The target, a DUF4180 domain-containing protein from Devosia: MCELPPEGGLLGGELTGPDLIGEAYDADPDIIVVPVIRLAPGFLDLGTRIAGEVFQKMEQYGRRLVIQGDIATEVAASKALHDFVYETNRRGHHLFVPDHAGLIARLG

The starting design, a 91-residue minibinder: SRRRLGISGLSVEIFLELVKNKRFRRRLKRRLPGFSEKEIRRYSFRVYDRHPPEDGEELPYSPREIDELADELADEFAREIFRLIREELRQ

The site is largely helical. Target Pro18, Ile21, Gly22, Tyr25 and Tyr61 form a mostly nonpolar patch, bordered by acidic Asp19, Glu23, Asp26 and Asp28 and basic Lys57. The binder meets it with helices 1 and 3. Each round makes changes to the best binder so far, called the incumbent. All structures here are predicted, and the outcomes are computed from their interfaces rather than measured.

## Round 1

With p.Lys38Thr/p.Phe45Glu/p.Tyr48Asn on the binder, predicted affinity falls far below the incumbent's. In the incumbent's helix 3, Phe45 lies across the nonpolar patch, Tyr48 rests against target Tyr61, and Lys38 has no steady partner. The variant cannot be placed reliably. Burying a charged glutamate in the patch is a likely cost, although the changes are not separated.

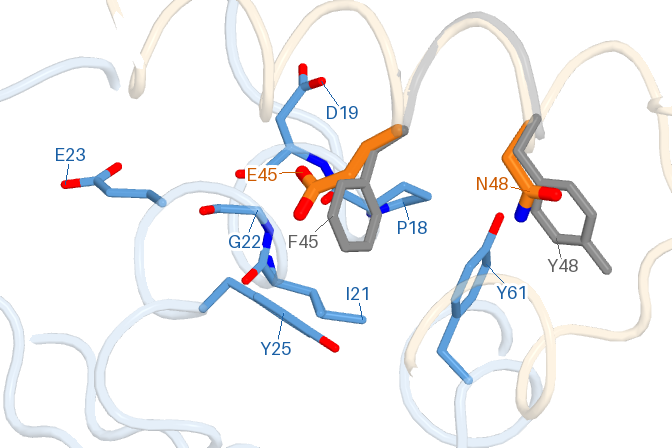
The p.Phe45Glu/p.Tyr48Asn changes overlaid on the incumbent's pose, with old side chains gray, new ones orange, and target residues including Ile21, Tyr25 and Tyr61 blue. In every panel, a dashed line is a polar contact in that particular model; only those that persist from model to model count as bonds in the text.

## Round 2

Against the target, p.Lys38Tyr/p.Arg46Asn/p.Asp49Asn is predicted to perform far worse than the incumbent. On binder helix 3, Arg46 starts with a salt bridge to target Asp19, while Asp49 pairs with target Lys57 and hydrogen-bonds to target Tyr61. Asparagine can hydrogen-bond but has no charge, which may explain why no dependable pose emerges.

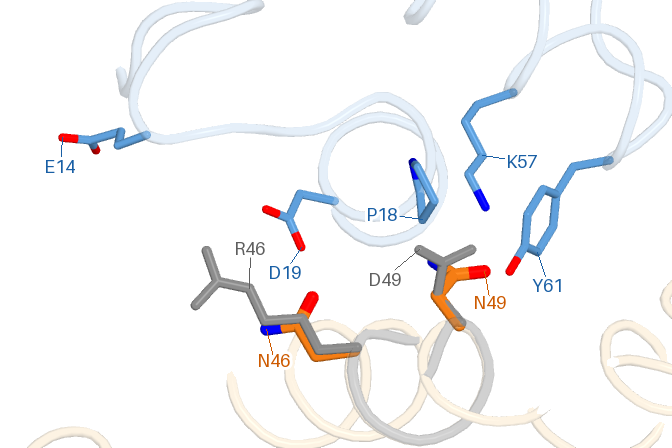
The p.Arg46Asn/p.Asp49Asn changes on the incumbent's pose, with target Glu14, Asp19, Lys57 and Tyr61.

## Round 3

For p.Leu16Phe/p.Tyr48Phe/p.Arg50Lys, modelled binding stays about where it was, and the incumbent is retained. Binder Phe16, in helix 1, keeps the backbone hydrogen bond to target Tyr25 and reaches target Ile21, Tyr61 and Arg63. Binder Phe48 still meets target Tyr61, but binder Phe45 loses that contact, so gains and losses may cancel. Position 50 remains unengaged.

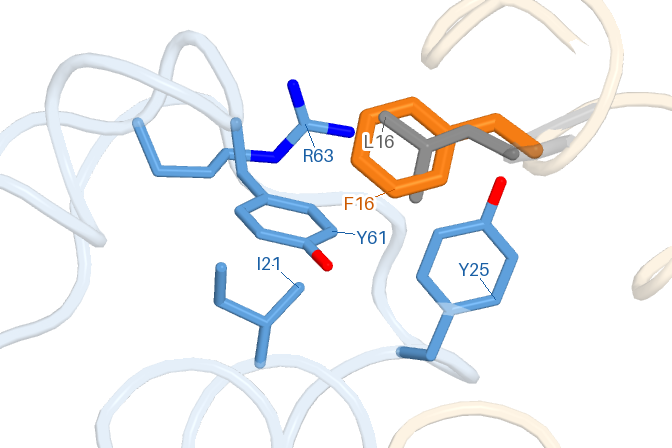
The p.Leu16Phe change beside target Ile21, Tyr25, Tyr61 and Arg63.

## Round 4

The variant p.Glu17Ile/p.Arg41His has lower predicted affinity than the incumbent. Beforehand, binder Glu17 in helix 1 only grazes target Tyr25, whereas Arg41 in helix 3 lies against target Gly22 and Tyr25 and pairs with target Asp26. A shorter, mostly neutral histidine ring may fit poorly here, but the pose is uncertain and isoleucine could also contribute.

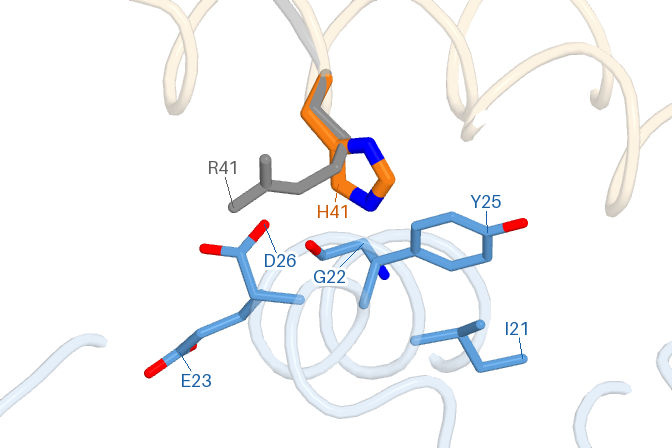
The p.Arg41His change on the incumbent's pose, with target Gly22, Tyr25 and Asp26.

## Round 5

The p.Lys20Leu/p.Lys38Arg variant performs much worse than the incumbent in the prediction. Binder Lys20, in helix 1, suits the edge of the patch: its chain can lie along target Tyr25 while its amine pairs with target Asp28. Leucine offers only the nonpolar part. That seems a likelier cause than the conservative change at 38, though no reliable pose supports the inference.

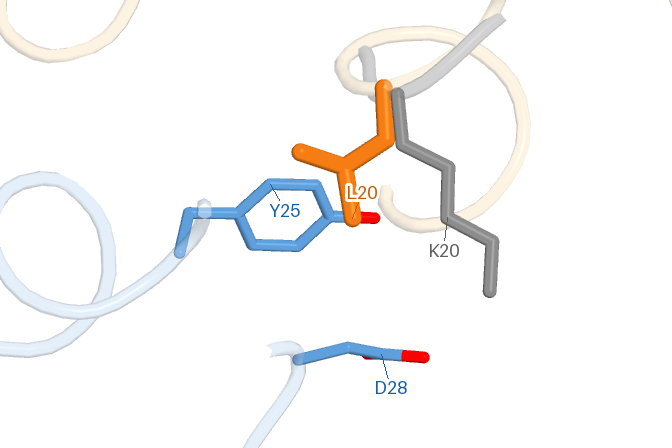
The p.Lys20Leu change on the incumbent's pose, with target Tyr25 and Asp28.

## Round 6

With p.Leu5Glu/p.Glu87Arg, predicted binding improves, and the variant becomes the incumbent. Neither binder position 5, in a loop, nor 87, in helix 4, touches the target steadily before or after. The contacts do not explain the gain.

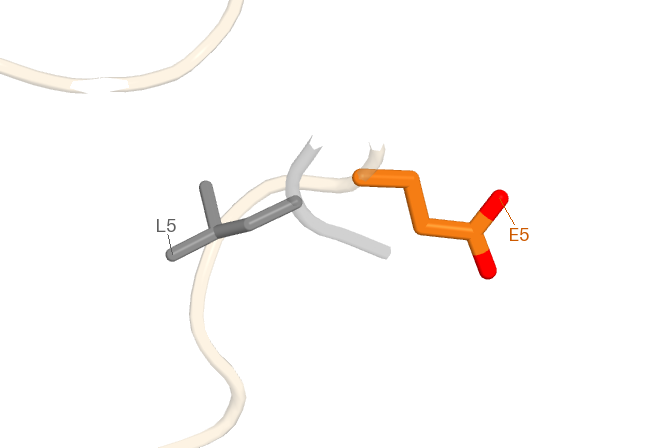
The p.Leu5Glu change, with no target residue near enough to draw.

## Round 7

The variant p.Val19Ala/p.Arg41Gly raises predicted affinity above the incumbent's and is carried forward. In binder helix 1, Ala19 settles against target Tyr25, which valine only brushed. Gly41 gives up arginine's packing and its salt bridge to target Asp26, but binder Arg42 now pairs with target Glu23 and binder Asp49 gains packing against target Tyr61. Smaller side chains may let the helices seat better, though neither change can be credited alone.

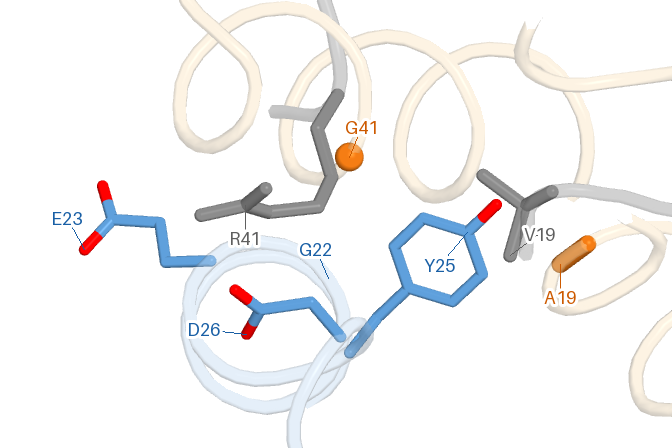
The p.Val19Ala/p.Arg41Gly changes with target Gly22, Glu23, Tyr25 and Asp26.

## Round 8

Against the target, p.Glu37Asp/p.Lys38Arg/p.Pro52Met is predicted to perform on par with the incumbent and is not adopted. Binder Met52 adds a contact from a loop to target Tyr61, and Arg38 leans on target Glu23 as lysine did. Binder Asp37, in helix 3, brings its negative charge close to target Asp26, possibly offsetting the added packing.

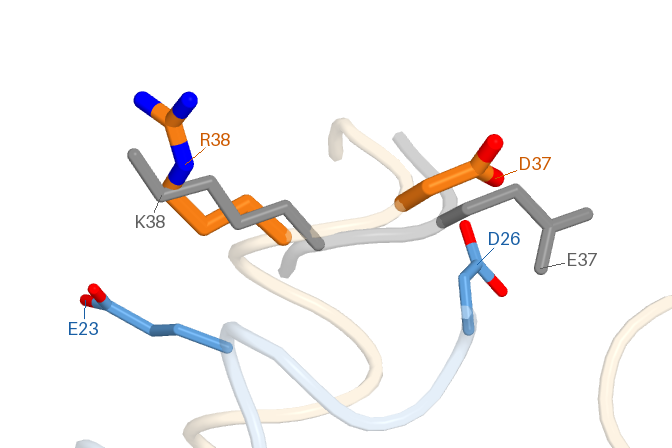
The p.Glu37Asp/p.Lys38Arg changes with target Glu23 and Asp26.

## Round 9

For p.Lys20Trp/p.Lys38Met, modelled binding becomes much weaker. The incumbent's Lys20 engages target Tyr25 and Asp28, and its Lys38 touches target Glu23. Both replacements remove positive charge beside acidic residues, and tryptophan adds considerable bulk. Either effect could underlie the lack of a trustworthy pose.

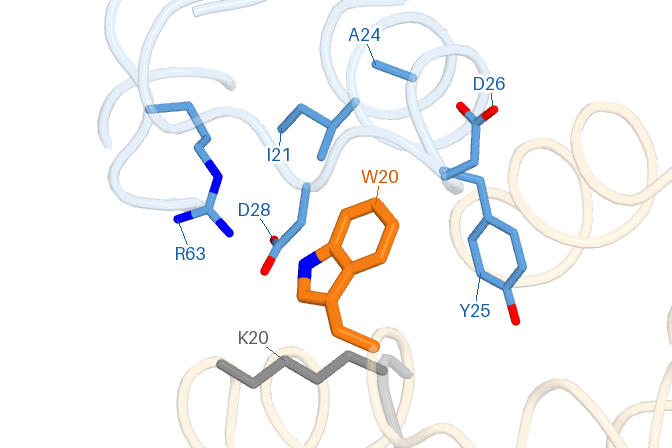
The p.Lys20Trp change among target Tyr25, Asp28 and Arg63.

## Round 10

With p.Phe45Leu/p.Asp49Phe on the binder, predicted affinity drops far below the incumbent's. Leucine offers less surface to the patch than the Phe45 ring, and phenylalanine at 49 cannot reproduce aspartate's polar bonds to target Lys57 and Tyr61. The variant's placement is unresolved, but nonpolar character alone appears insufficient for this pair of positions.

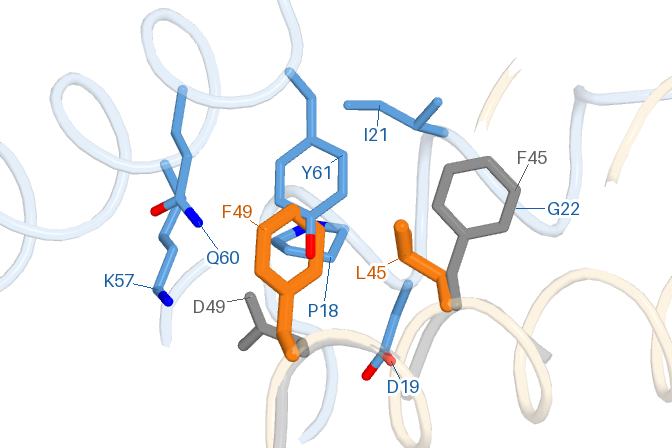
The p.Phe45Leu/p.Asp49Phe changes on the incumbent's pose, with target Pro18, Ile21, Lys57 and Tyr61.

## Round 11

The p.Glu37Asp/p.Lys38Arg/p.Pro52Met/p.Gly56Ala variant is predicted to outperform the incumbent and replaces it. As in round 8, binder Met52 reaches target Tyr61 and binder Asp37 sits near target Asp26, while Arg38 now only skims target Gly22 and Glu23. The sole sequence difference from that round is Ala56, which therefore seems to tip the balance. This loop residue makes no steady target contact; it may help by restricting backbone flexibility.

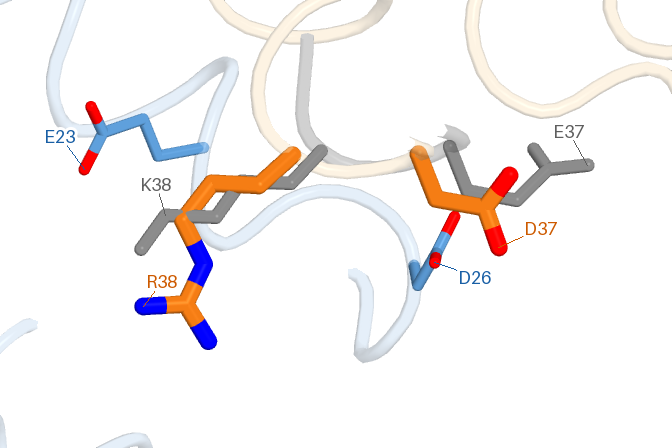
The p.Glu37Asp/p.Lys38Arg changes beside target Glu23 and Asp26.

## Round 12

With p.Arg38Gln/p.Arg42Asn, predicted binding worsens sharply. In the incumbent's helix 3, Arg42 stretches over target Leu15, Asp19 and Glu23 and forms a salt bridge with the last. Asn42 instead hydrogen-bonds to the backbone of target Glu23, a residue Gln38 also touches. Binder Leu16 and Lys20 lose their hold on target Tyr25, suggesting that removing these arginines disturbs helix 1 as well. New contacts from binder Arg25 and Met52 apparently do not compensate.

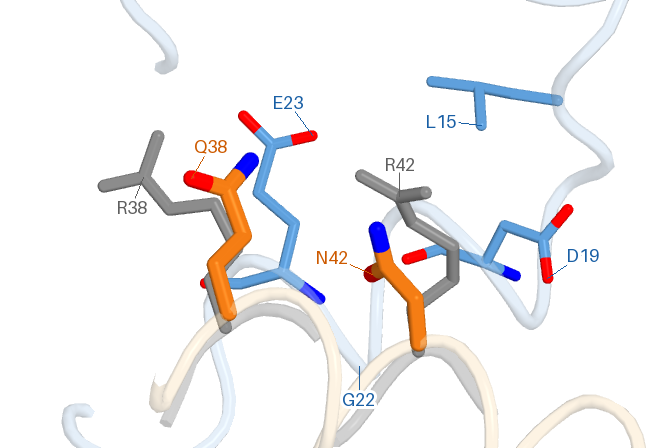
The p.Arg38Gln/p.Arg42Asn changes with target Leu15, Asp19 and Glu23.

## Round 13

The variant p.Arg38Lys/p.Gly41Arg/p.Phe45Leu/p.Asp49Pro has far lower predicted affinity than the incumbent. Binder positions 38 and 41 revert to their starting residues, while the ring covering the patch and the partner of target Lys57 both disappear. Proline may also distort helix 3. With no credible pose, these effects remain conjectural and cannot be separated.

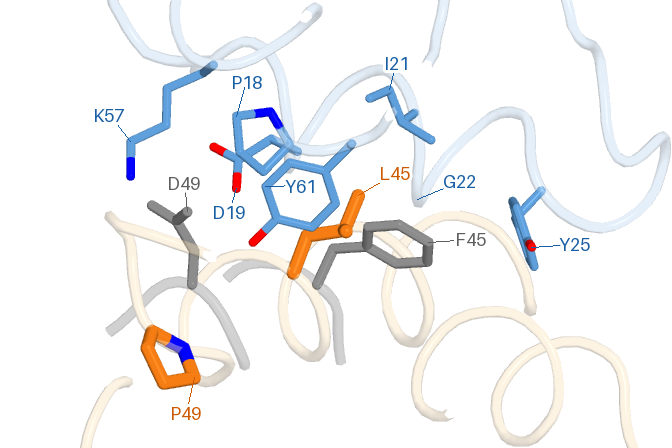
The p.Phe45Leu/p.Asp49Pro changes on the incumbent's pose, with target Pro18, Tyr25, Lys57 and Tyr61.

## Round 14

Against the target, p.Arg42Gln/p.Phe45Tyr/p.Arg46Lys is expected to fare far worse than the incumbent. Gln42 lacks the charge that paired with target Glu23, and Tyr45 would bring a hydroxyl to the nonpolar patch. Lys46 stays positive but may not span target Asp19 and the backbone of target Glu14 as arginine does. These are inferences, since no firm pose is obtained.

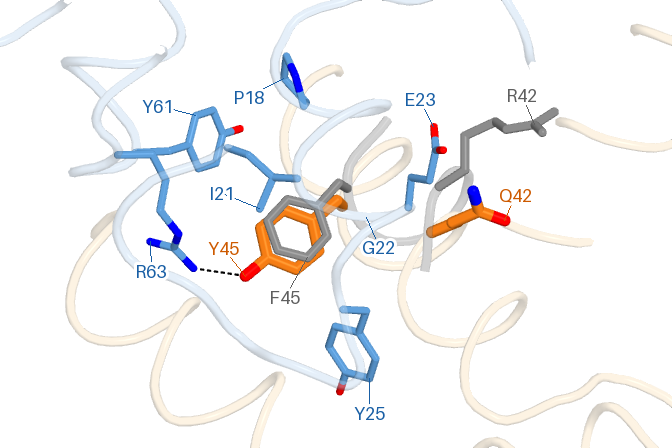
The p.Arg42Gln/p.Phe45Tyr changes with target Pro18, Glu23, Tyr25 and Tyr61.

## Round 15

For p.Phe15Leu/p.Lys20Thr/p.Phe45Leu, computed binding deteriorates greatly. In the incumbent, Phe15 of helix 1 and Phe45 of helix 3 both press against target Tyr61, and Lys20 pairs with target Asp28. The variant has no well-defined placement, plausibly because it weakens the grip of both helices at once.

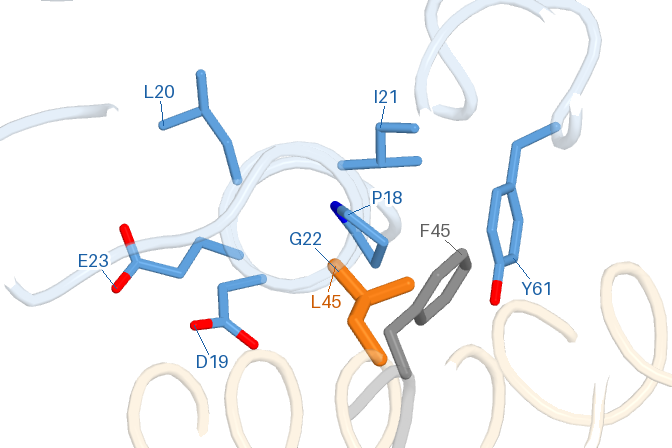
The p.Phe45Leu change on the incumbent's pose, with target Pro18, Ile21, Gly22 and Tyr61.

## Round 16

With p.Arg50Glu/p.Pro53Asp/p.Leu59Ile on the binder, predicted affinity increases, giving a new incumbent. Position 50 in helix 3 and loop positions 53 and 59 have no lasting target contact in either design. Elsewhere, binder Arg42 gains a salt bridge to target Asp19, and binder Met52 leaves target Tyr61. The benefit is presumably indirect and cannot be assigned to one change.

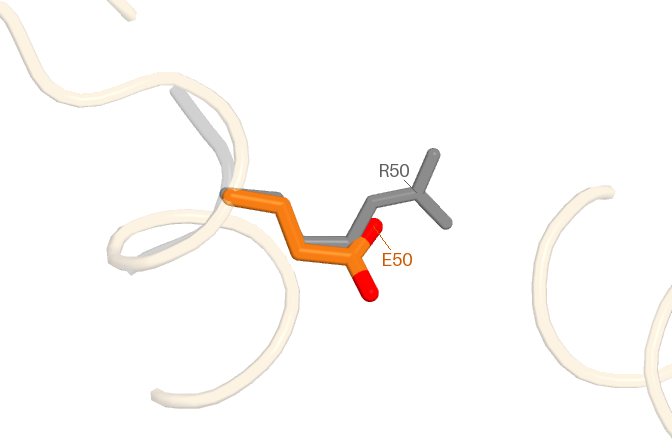
The p.Arg50Glu change, with no target residue within drawing range.

## Round 17

The p.Leu16Ala/p.Lys20Asn/p.Arg42Lys/p.Met52Leu variant performs much worse than the incumbent in the prediction. It shortens binder Leu16 and Lys20, both of which rest on target Tyr25, and alters the loop residue touching target Gln60. Lys42 may also be unable to match arginine's network with target Asp19, Glu23 and the Glu14 backbone. The pose is too uncertain to show which contacts survive.

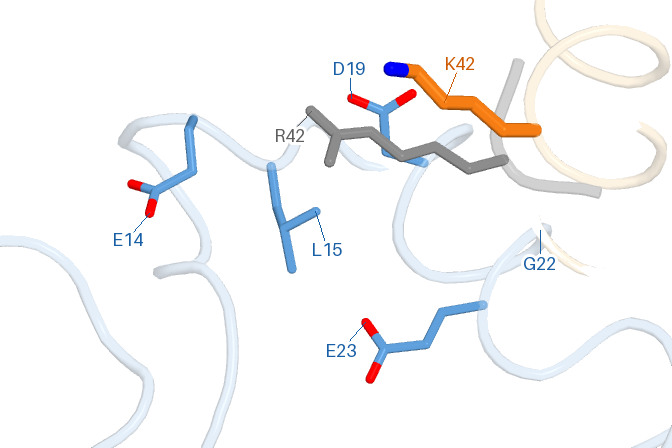
The p.Arg42Lys change with target Glu14, Leu15, Asp19 and Glu23.

## Round 18

With p.Ile14Glu/p.Leu16Phe/p.Arg25Gln/p.Gly41Arg, modelled binding gets far worse. Binder Phe16 broadens its packing to target Ile21, Tyr61 and Arg63, and Arg41 regains its salt bridge to target Asp26, while position 25 in helix 2 loses its own. Binder Lys20 no longer pairs with target Asp28, and binder Arg42 leaves target Leu15. The binder's new Glu14 has no steady target contact. Added bulk may displace useful interactions, but the contacts do not clearly account for so large a drop.

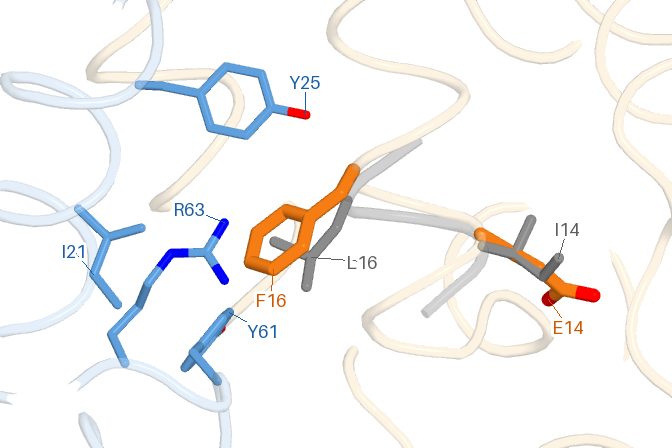
The p.Ile14Glu/p.Leu16Phe changes with target Ile21, Tyr25, Tyr61 and Arg63.

## Round 19

The variant p.Leu16Pro/p.Tyr48His shows greatly decreased predicted affinity relative to the incumbent. The pose shifts: binder Pro16 meets target Tyr61 and Gly62 instead of Tyr25, although His48 stays against target Tyr61. Binder Ala19 and Lys20 also leave target Tyr25, and binder Val12 leaves target Tyr61. Lys20 finds target Asp30 but approaches the like charge of target Arg63. Distortion of helix 1 by proline is a plausible cause.

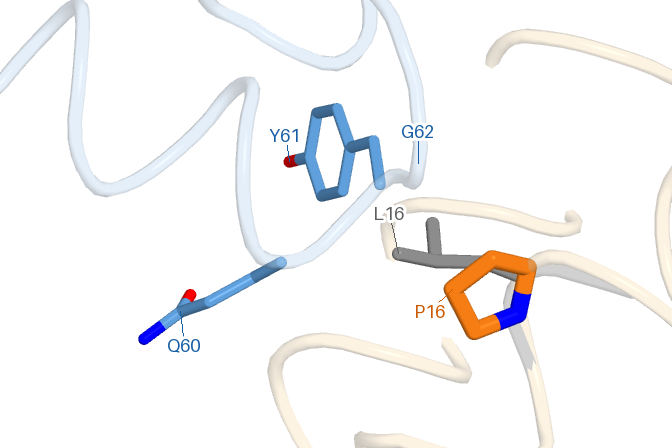
The p.Leu16Pro change, with the old binder overlaid on the new pose, beside target Gln60, Tyr61 and Gly62.

## The resulting design

The best design is that of round 16, which combines the changes from rounds 6, 7, 11 and 16 and is predicted to bind far better than the start, with a confidently modelled interface.

Its sequence: SRRREGISGLSVEIFLELAKNKRFRRRLKRRLPGFSDREIGRYSFRVYDEHMDEDAEEIPYSPREIDELADELADEFAREIFRLIRRELRQ

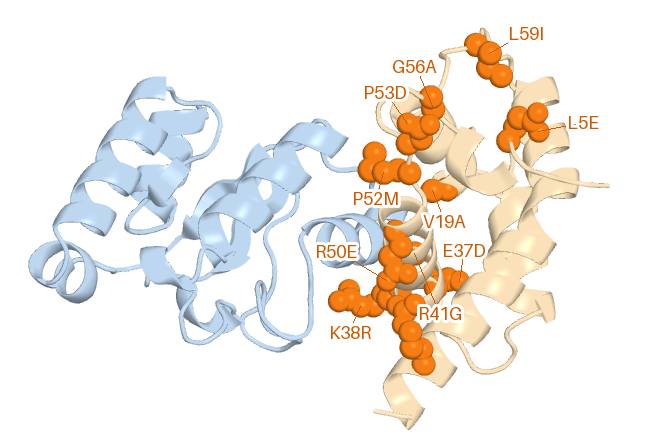
The final complex, with the target pale blue, the binder pale orange, and side chains that differ from the start as orange spheres.

The predictions favor a nonpolar center with charged partners around it. Binder Phe45 covers target Pro18, Ile21, Gly22, Tyr25 and Tyr61. Binder Val12, Phe15 and Tyr48 gather around target Tyr61, while binder Leu16 and Ala19 meet target Tyr25. At the rim, the favored binder residues are Lys20 for target Asp28, Arg42 for target Asp19 and Glu23, Arg46 for target Asp19, and Asp49 for target Lys57 and Tyr61. Binder Arg25 and Arg38 add salt bridges to target Asp26 and Glu23, respectively. Small residues at binder positions 19 and 41 are favored as a pair, and changes away from the interface, such as alanine at 56, can also help.

The predictions disfavor replacing binder Lys20, Arg42, Phe45, Arg46 or Asp49. Every variant that does so fares far worse, even with similar side chains, although each carries other changes too. Proline in the contacting helices also appears best avoided, and extra packing from phenylalanine at 16 brings no predicted gain in either combination tried.